# Reviewing a minibinder against ribosomal protein bL17

Target, large ribosomal subunit protein bL17: MRHRKAYRKLSKPTPQRKALFKALLISLFKHGKIVTTLPRAKEVTRIAEKLLTIAKEDSVHHRRLVYAWLQDRELVRKVFVEIAPKYKDRNGGYIRILKLGMRRGDAAEQAVIEFV

Starting minibinder, 94 residues: GSEEAYKLFKKMAKKMSEEDVEEMADALEDARFDYEMESEEDFEKSYEEMKDVFIDYAEKFGIEDEEVAASIFDVLLEEGKLGNLEEFYKELQQ

The predicted pose of the binder on its target:
């Protein structure tokens, strides 16, 4: 293996955290609105907005970049054809975060993220 | 296009154990999370690193042409198979 790196996981998330993050991202694009903890909402929103900026120009290459994260053919089509065109004249700010406070029986602050 | 890539991946998969596929899936996930995703360039680097990982595994398991391996990668990516690679591998064994 010529270019494979055998890196320590100094900054990389665990497999469970990776799976949760992908699921949140997919759910956001599928449903337009999700509820999660505030730190997760901020991180999901950052990536989702970059994906939407990429998706504003529909090319084979851009679709491949978005496929790497959403991993669902119909969802990627929806992003490029239905979602991203709504934001053609906007530079960022496609997603809002609404703080909900603490969950019942939980110390973690909750938030809603949704498309503007 | 897609049929040829699936045939070639099936050829590659016949030489891989379930553990080999798990290792490849983990390496692809690591490549994707290797960057902070602060810019479009980070997405480009993530995609290219994922492709390089796939090419290395393809070479190890019988697909020596890098351009052919890259083509297989792009097809599987666009078909949503790389996100469930272990499941896809098991489907091909039926």

The site was mostly helical. Target F21, I47, L51, I54, L65, Y67, A68 and W69 offered nonpolar surface among the basic residues K12, K18, K22, R46, K50, R64 and R73. The acidic binder met them with helix 2, the following loop, and helices 3 and 4. All structures were computer models, and effects on binding were predicted from them rather than measured.

## E29->Q + E44->K

Binder E29 in helix 2 formed a salt bridge with target K22, while binder E44 in helix 3 hydrogen-bonded to target H61 and lay against L65. The variant ranked far worse than the start, which remained the working design. It could not be placed reliably. Losing negative charge opposite a basic surface probably hurt, though neither mutation was isolated.

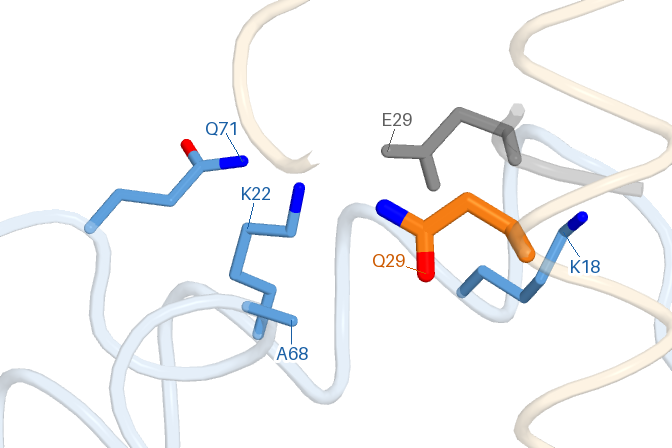
E29->Q near target K18, K22, A68 and Q71, with the old side chain gray, the new one orange and target residues blue. Throughout, dashed lines are the polar contacts of just the one model drawn; the text counts only contacts that most of the models share.

## R32->I + F43->L

Binder R32 in helix 2 hydrogen-bonded to the target's A68 backbone, touched W69 and sat near the like-charged K22. Binder F43 in helix 3 nestled among target I47, K50, L51, I54 and W69. The pair was predicted to be strongly deleterious. No dependable binding arrangement emerged, and this variant could not separate the loss of a polar group from the loss of a ring.

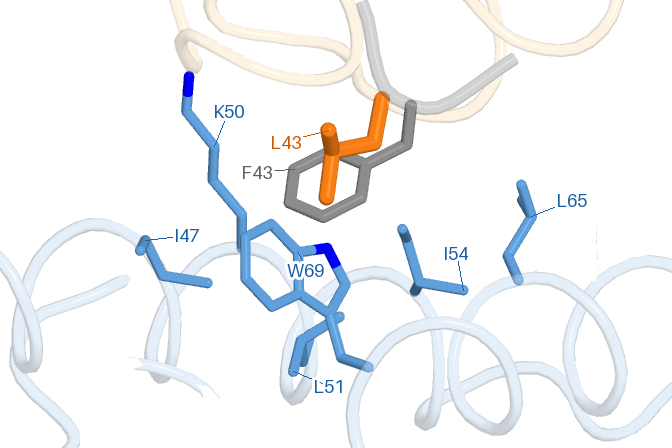
F43->L among target I47, K50, L51, I54, L65 and W69.

## E38->L + E79->R

Binder loop residue E38 only grazed target R46 and K50, whereas E79 in helix 4 made a salt bridge with target R73. Together the mutations ranked much worse, and the binder's position was uncertain. Arginine facing arginine was a plausible cause, although removing the loop's acid may also have mattered.

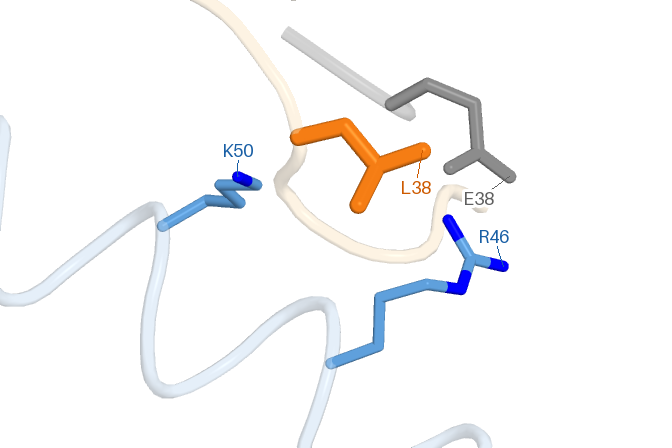
E38->L, overlaid on the earlier design's pose, beside target R46 and K50.

## M50->L

Binder M50 in helix 3 rested against target A68. Leucine was predicted to be highly deleterious, leaving no trustworthy model of the complex. Its branched side chain may have fitted poorly where flexible methionine could adapt to the target helix.

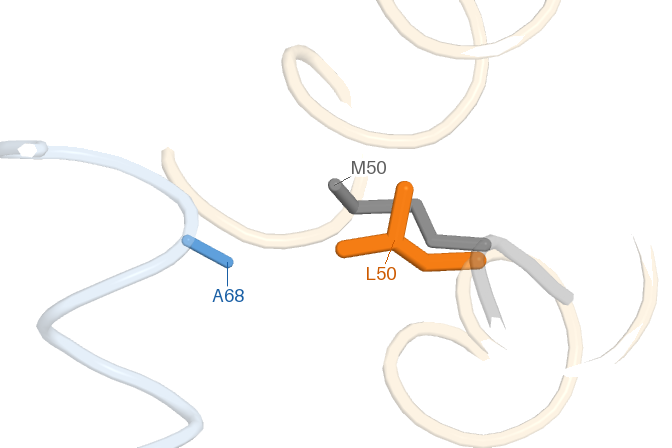
M50->L, overlaid on the earlier design's pose, beside target A68.

## R32->I

This variant changed only binder R32, which contacted target W69 and the A68 backbone. It ranked far worse, with no settled placement. Isoleucine's side chain cannot donate a hydrogen bond, a loss that likely outweighed any relief from repulsion by target K22.

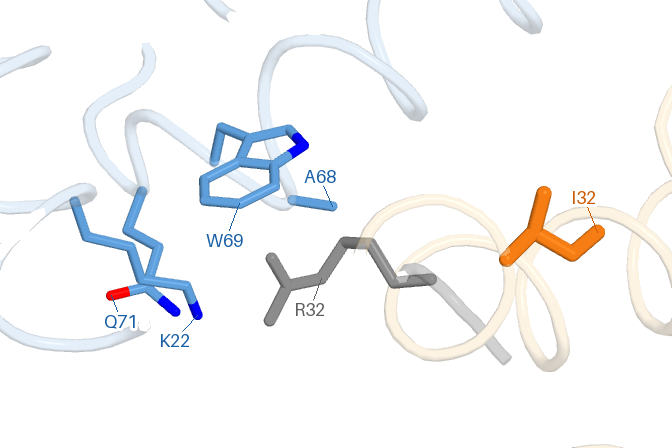
R32->I near target K22, A68, W69 and Q71.

## M50->F

An aromatic ring replaced binder M50 opposite target A68. The prediction was strongly deleterious, and the interface could not be modelled with confidence. Since leucine had also fared badly, shape and flexibility seemed to matter here beyond hydrophobicity alone.

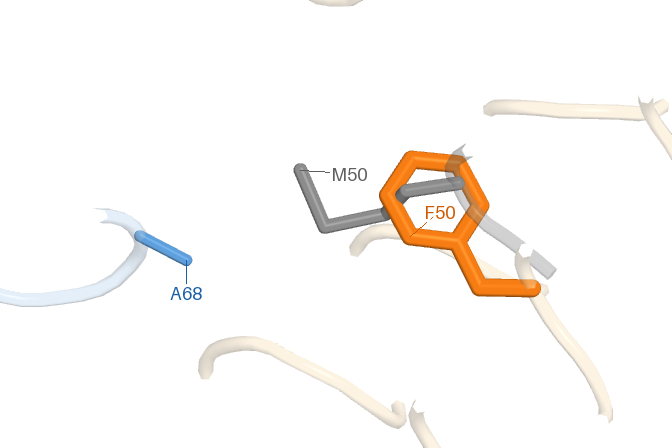
M50->F opposite target A68.

## D56->W

Binder D56 in helix 3 touched M1, the target's first residue. Tryptophan ranked worse and gave no reliable contacts to inspect. A small acid may have suited the target's basic N-terminal stretch better than a bulky ring.

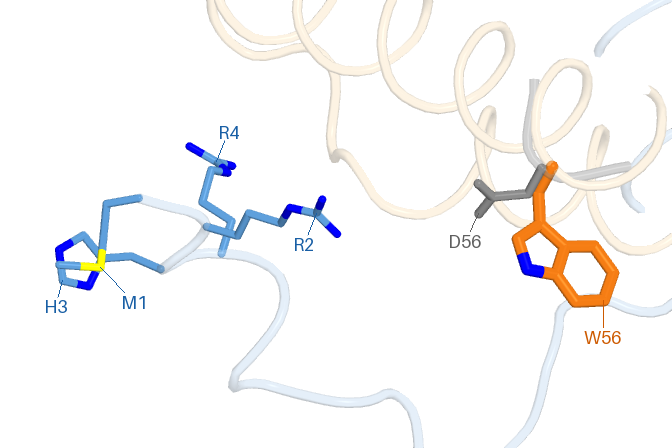
D56->W near target M1, R2, H3 and R4.

## M37->F

Binder loop residue M37 leaned on target I47 and W69, and its backbone hydrogen-bonded to target R46. Phenylalanine was predicted to be beneficial and entered the working design.

F37 kept the backbone bond and the contact with target W69, where a rigid aromatic partner may have fitted better. Binder R32 traded its packing against target W69 for a hydrogen bond to that residue's backbone, and gained packing against target Q71. Binder E29 lost its salt bridge, and binder F33 lost contact with target P13.

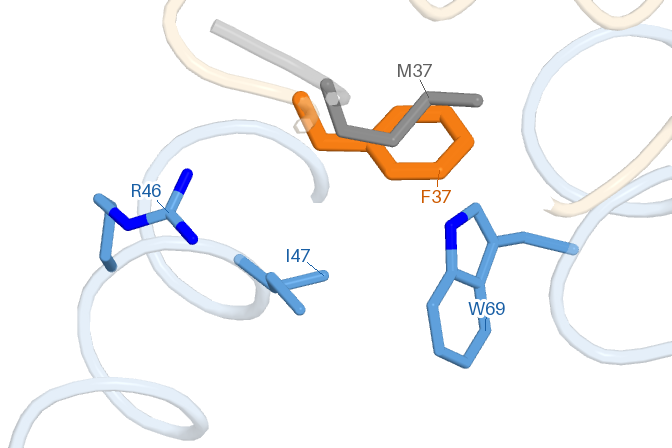
M37->F beside target R46, I47 and W69.

## E49->D

Binder E49 in helix 3 had no persistent contact with the target. Shortening it to aspartate ranked better, so the mutation was carried forward alongside F37. D49 made no lasting contact either, leaving the gain unexplained by the interface.

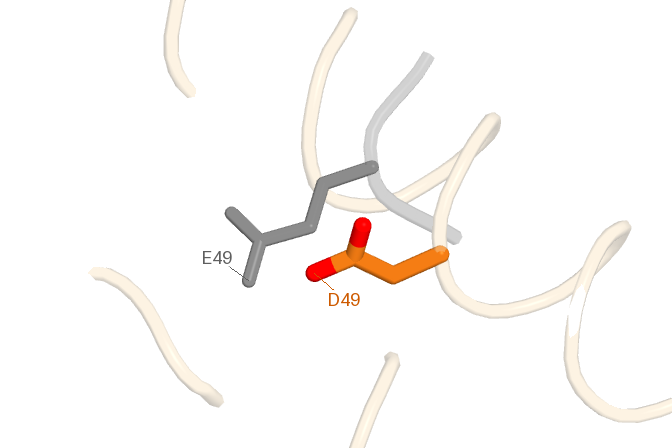
E49->D, with no target residue close enough to draw.

## R32->K

Binder R32 now lay against target K22 and Q71, hydrogen-bonding to Q71 and the backbones of A68 and W69. Lysine was predicted to be strongly deleterious. The binder shifted, and K32 kept the bond to target Q71 but lost those to the backbone while staying near the positive K22. In this setting, lysine apparently could not replace arginine's backbone anchoring.

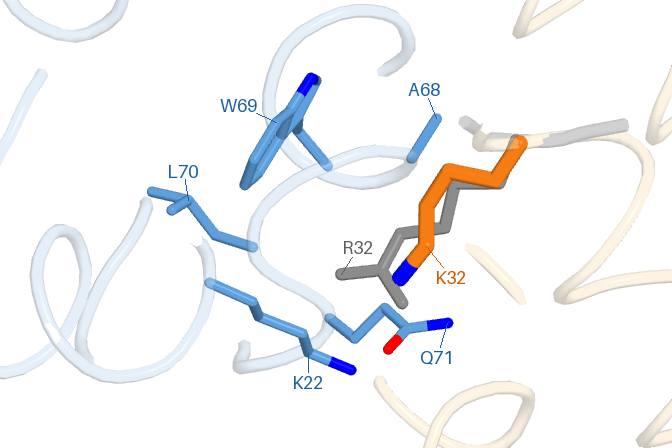
R32->K near target K22, A68, W69, L70 and Q71.

## N84->D

Binder N84 lay in a loop without a steady target partner. Aspartate was predicted to be neutral and was not kept. It found no partner either, so the added charge was probably too remote to matter.

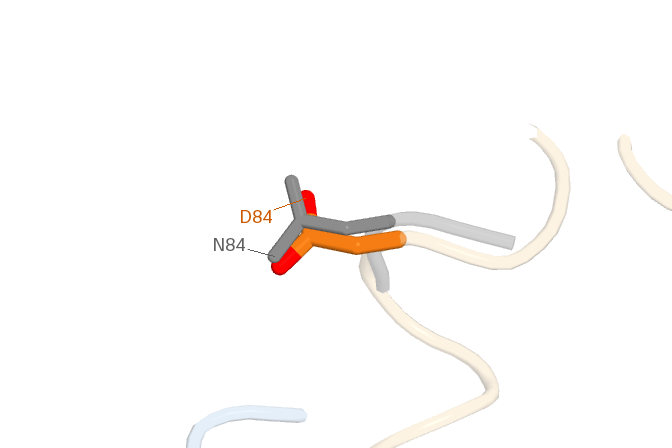
N84->D, with no target residue within drawing distance.

## F43->L

In the working design, binder F43 contacted target K50, L51, I54 and W69. Leucine alone ranked far worse, and no convincing complex formed in the models. With the rest of this design unchanged, the smaller side chain may have seated helix 3 less well.

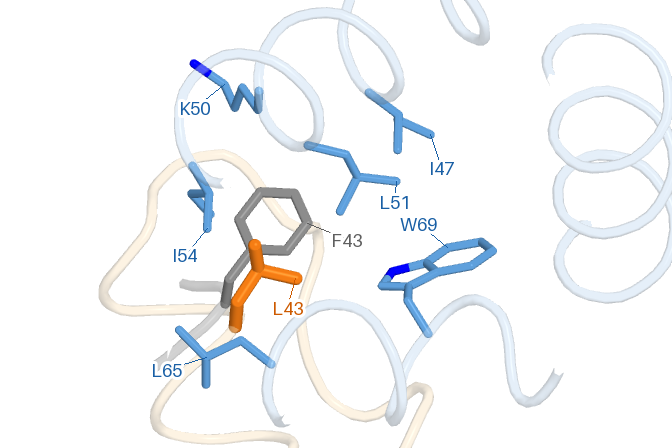
F43->L surrounded by target I47, K50, L51, I54, L65 and W69.

## E78->I

Binder E78 in helix 4 lay along target R64 and Y67 and formed a salt bridge with R64. The mutation was predicted to be deleterious. Isoleucine still touched both residues and added a backbone hydrogen bond to target Y67, suggesting that the missing charge pair caused the decline.

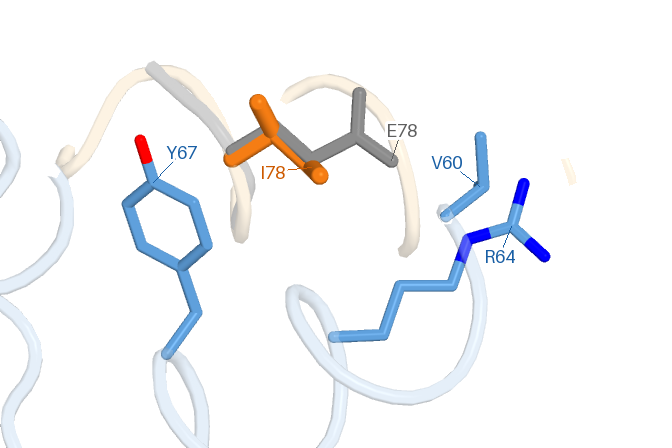
E78->I near target V60, R64 and Y67.

## R32->K + F43->L

This variant replaced both binder R32, bonded to target A68, W69 and Q71, and binder F43, seated against target K50, L51, I54 and W69. It ranked better and became the working design, although each mutation alone had ranked far worse in the same background.

K32 hydrogen-bonded to the target's A68 backbone and touched W69, while L43 kept target K50, L51 and I54 but gave up W69. Binder F33, F37 and E40 gained contacts with target F21, I47 and K50, respectively. Binder F37 lost its backbone bond to target R46, and binder Y47 lost contact with target A68. The two smaller side chains may together have allowed a fit that neither permitted alone.

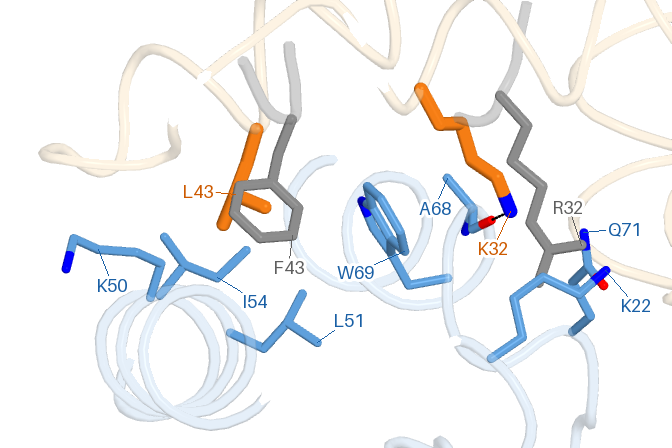
R32->K + F43->L with target K22, K50, L51, I54, A68, W69 and Q71.

## F33->A + E78->W

Binder F33 in helix 2 sat among target P13, K18, F21 and W69, and binder E78 paired with target R64 beside Y67. The variant ranked much worse and could not be positioned confidently. Removing a well-surrounded ring and a salt bridge could both have hurt, but their shares were not resolved.

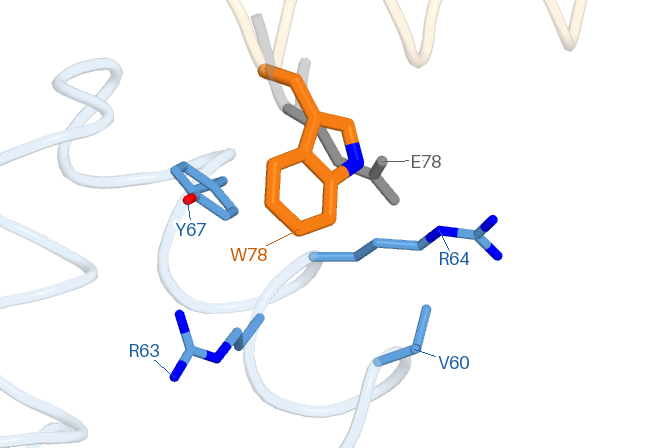
E78->W near target V60, R63, R64 and Y67.

## E36->Q + E44->H

Binder loop residue E36 hydrogen-bonded through its backbone to target R46, and binder E44 touched and bonded to target H61. The pair was predicted to be neutral and was not adopted. Both hydrogen bonds survived, with H44 resting against target L65. Neither bond appeared to require a negative charge.

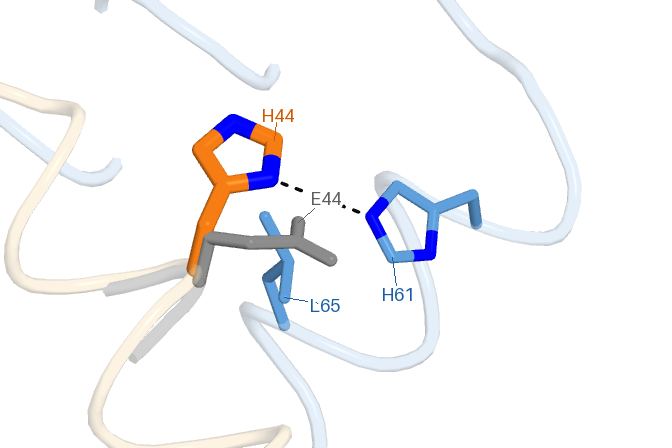
E44->H beside target H61 and L65.

## E40->D + S46->E

In binder helix 3, E40 stretched along target K50, T53 and I54, while S46 only brushed target W69. This variant ranked far worse, with its placement unresolved. Aspartate may have lacked the necessary reach, or glutamate may have crowded the target's tryptophan; neither was tested alone.

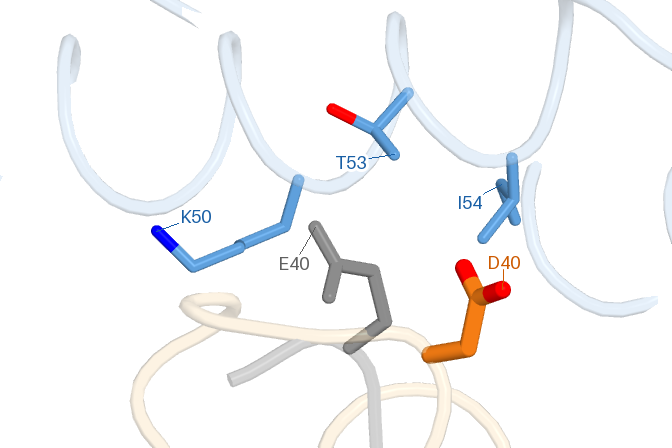
E40->D, overlaid on the earlier design's pose, near target K50, T53 and I54.

## The final design and the target's preferences

The best design carried R32->K + M37->F + F43->L + E49->D. It ranked far better than the start, and its interface was predicted with confidence.

Final sequence: GSEEAYKLFKKMAKKMSEEDVEEMADALEDAKFDYEFESEEDLEKSYEDMKDVFIDYAEKFGIEDEEVAASIFDVLLEEGKLGNLEEFYKELQQ

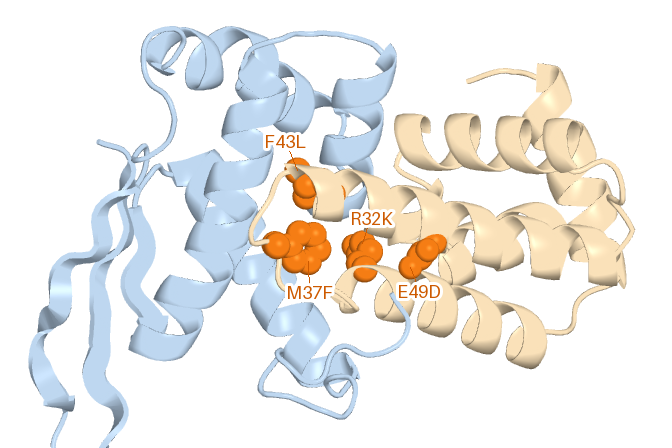
The final complex, with the target pale blue, the binder pale orange and side chains that differ from the start as orange spheres.

The predictions favored a nonpolar center, with aromatic binder residues F33 and F37 against target W69 and flexible binder M50 against target A68. Binder Y47 and L77 covered the target helix around R64, though neither was varied. Binder position 32 appeared to need a long hydrogen-bond donor reaching the target's A68 backbone, and position 43 a hydrophobic side chain against target L51 and I54. These were best chosen together: lysine with leucine ranked above arginine with phenylalanine, and either mixed pairing ranked far below.

Around that center, the models favored acids facing the target's bases. Binder E29, D30 and D34 paired with target K22, K18 and K12, binder D74 and E78 with target R64, and binder E79 with target R73. Of these acids, only E78 was tested alone. Binder E40 added packing along target K50, T53 and I54, and binder positions 36 and 44 jointly tolerated glutamine and histidine. Aspartate was preferred at binder position 49 for no evident structural reason.

The predictions argued against leucine or phenylalanine at binder position 50, isoleucine at 32 or 78, and tryptophan at 56. With less certainty, because the mutations came in pairs, they also disfavored reversing the charge of interface acids, removing the ring of binder F33, and shortening binder E40 while enlarging S46.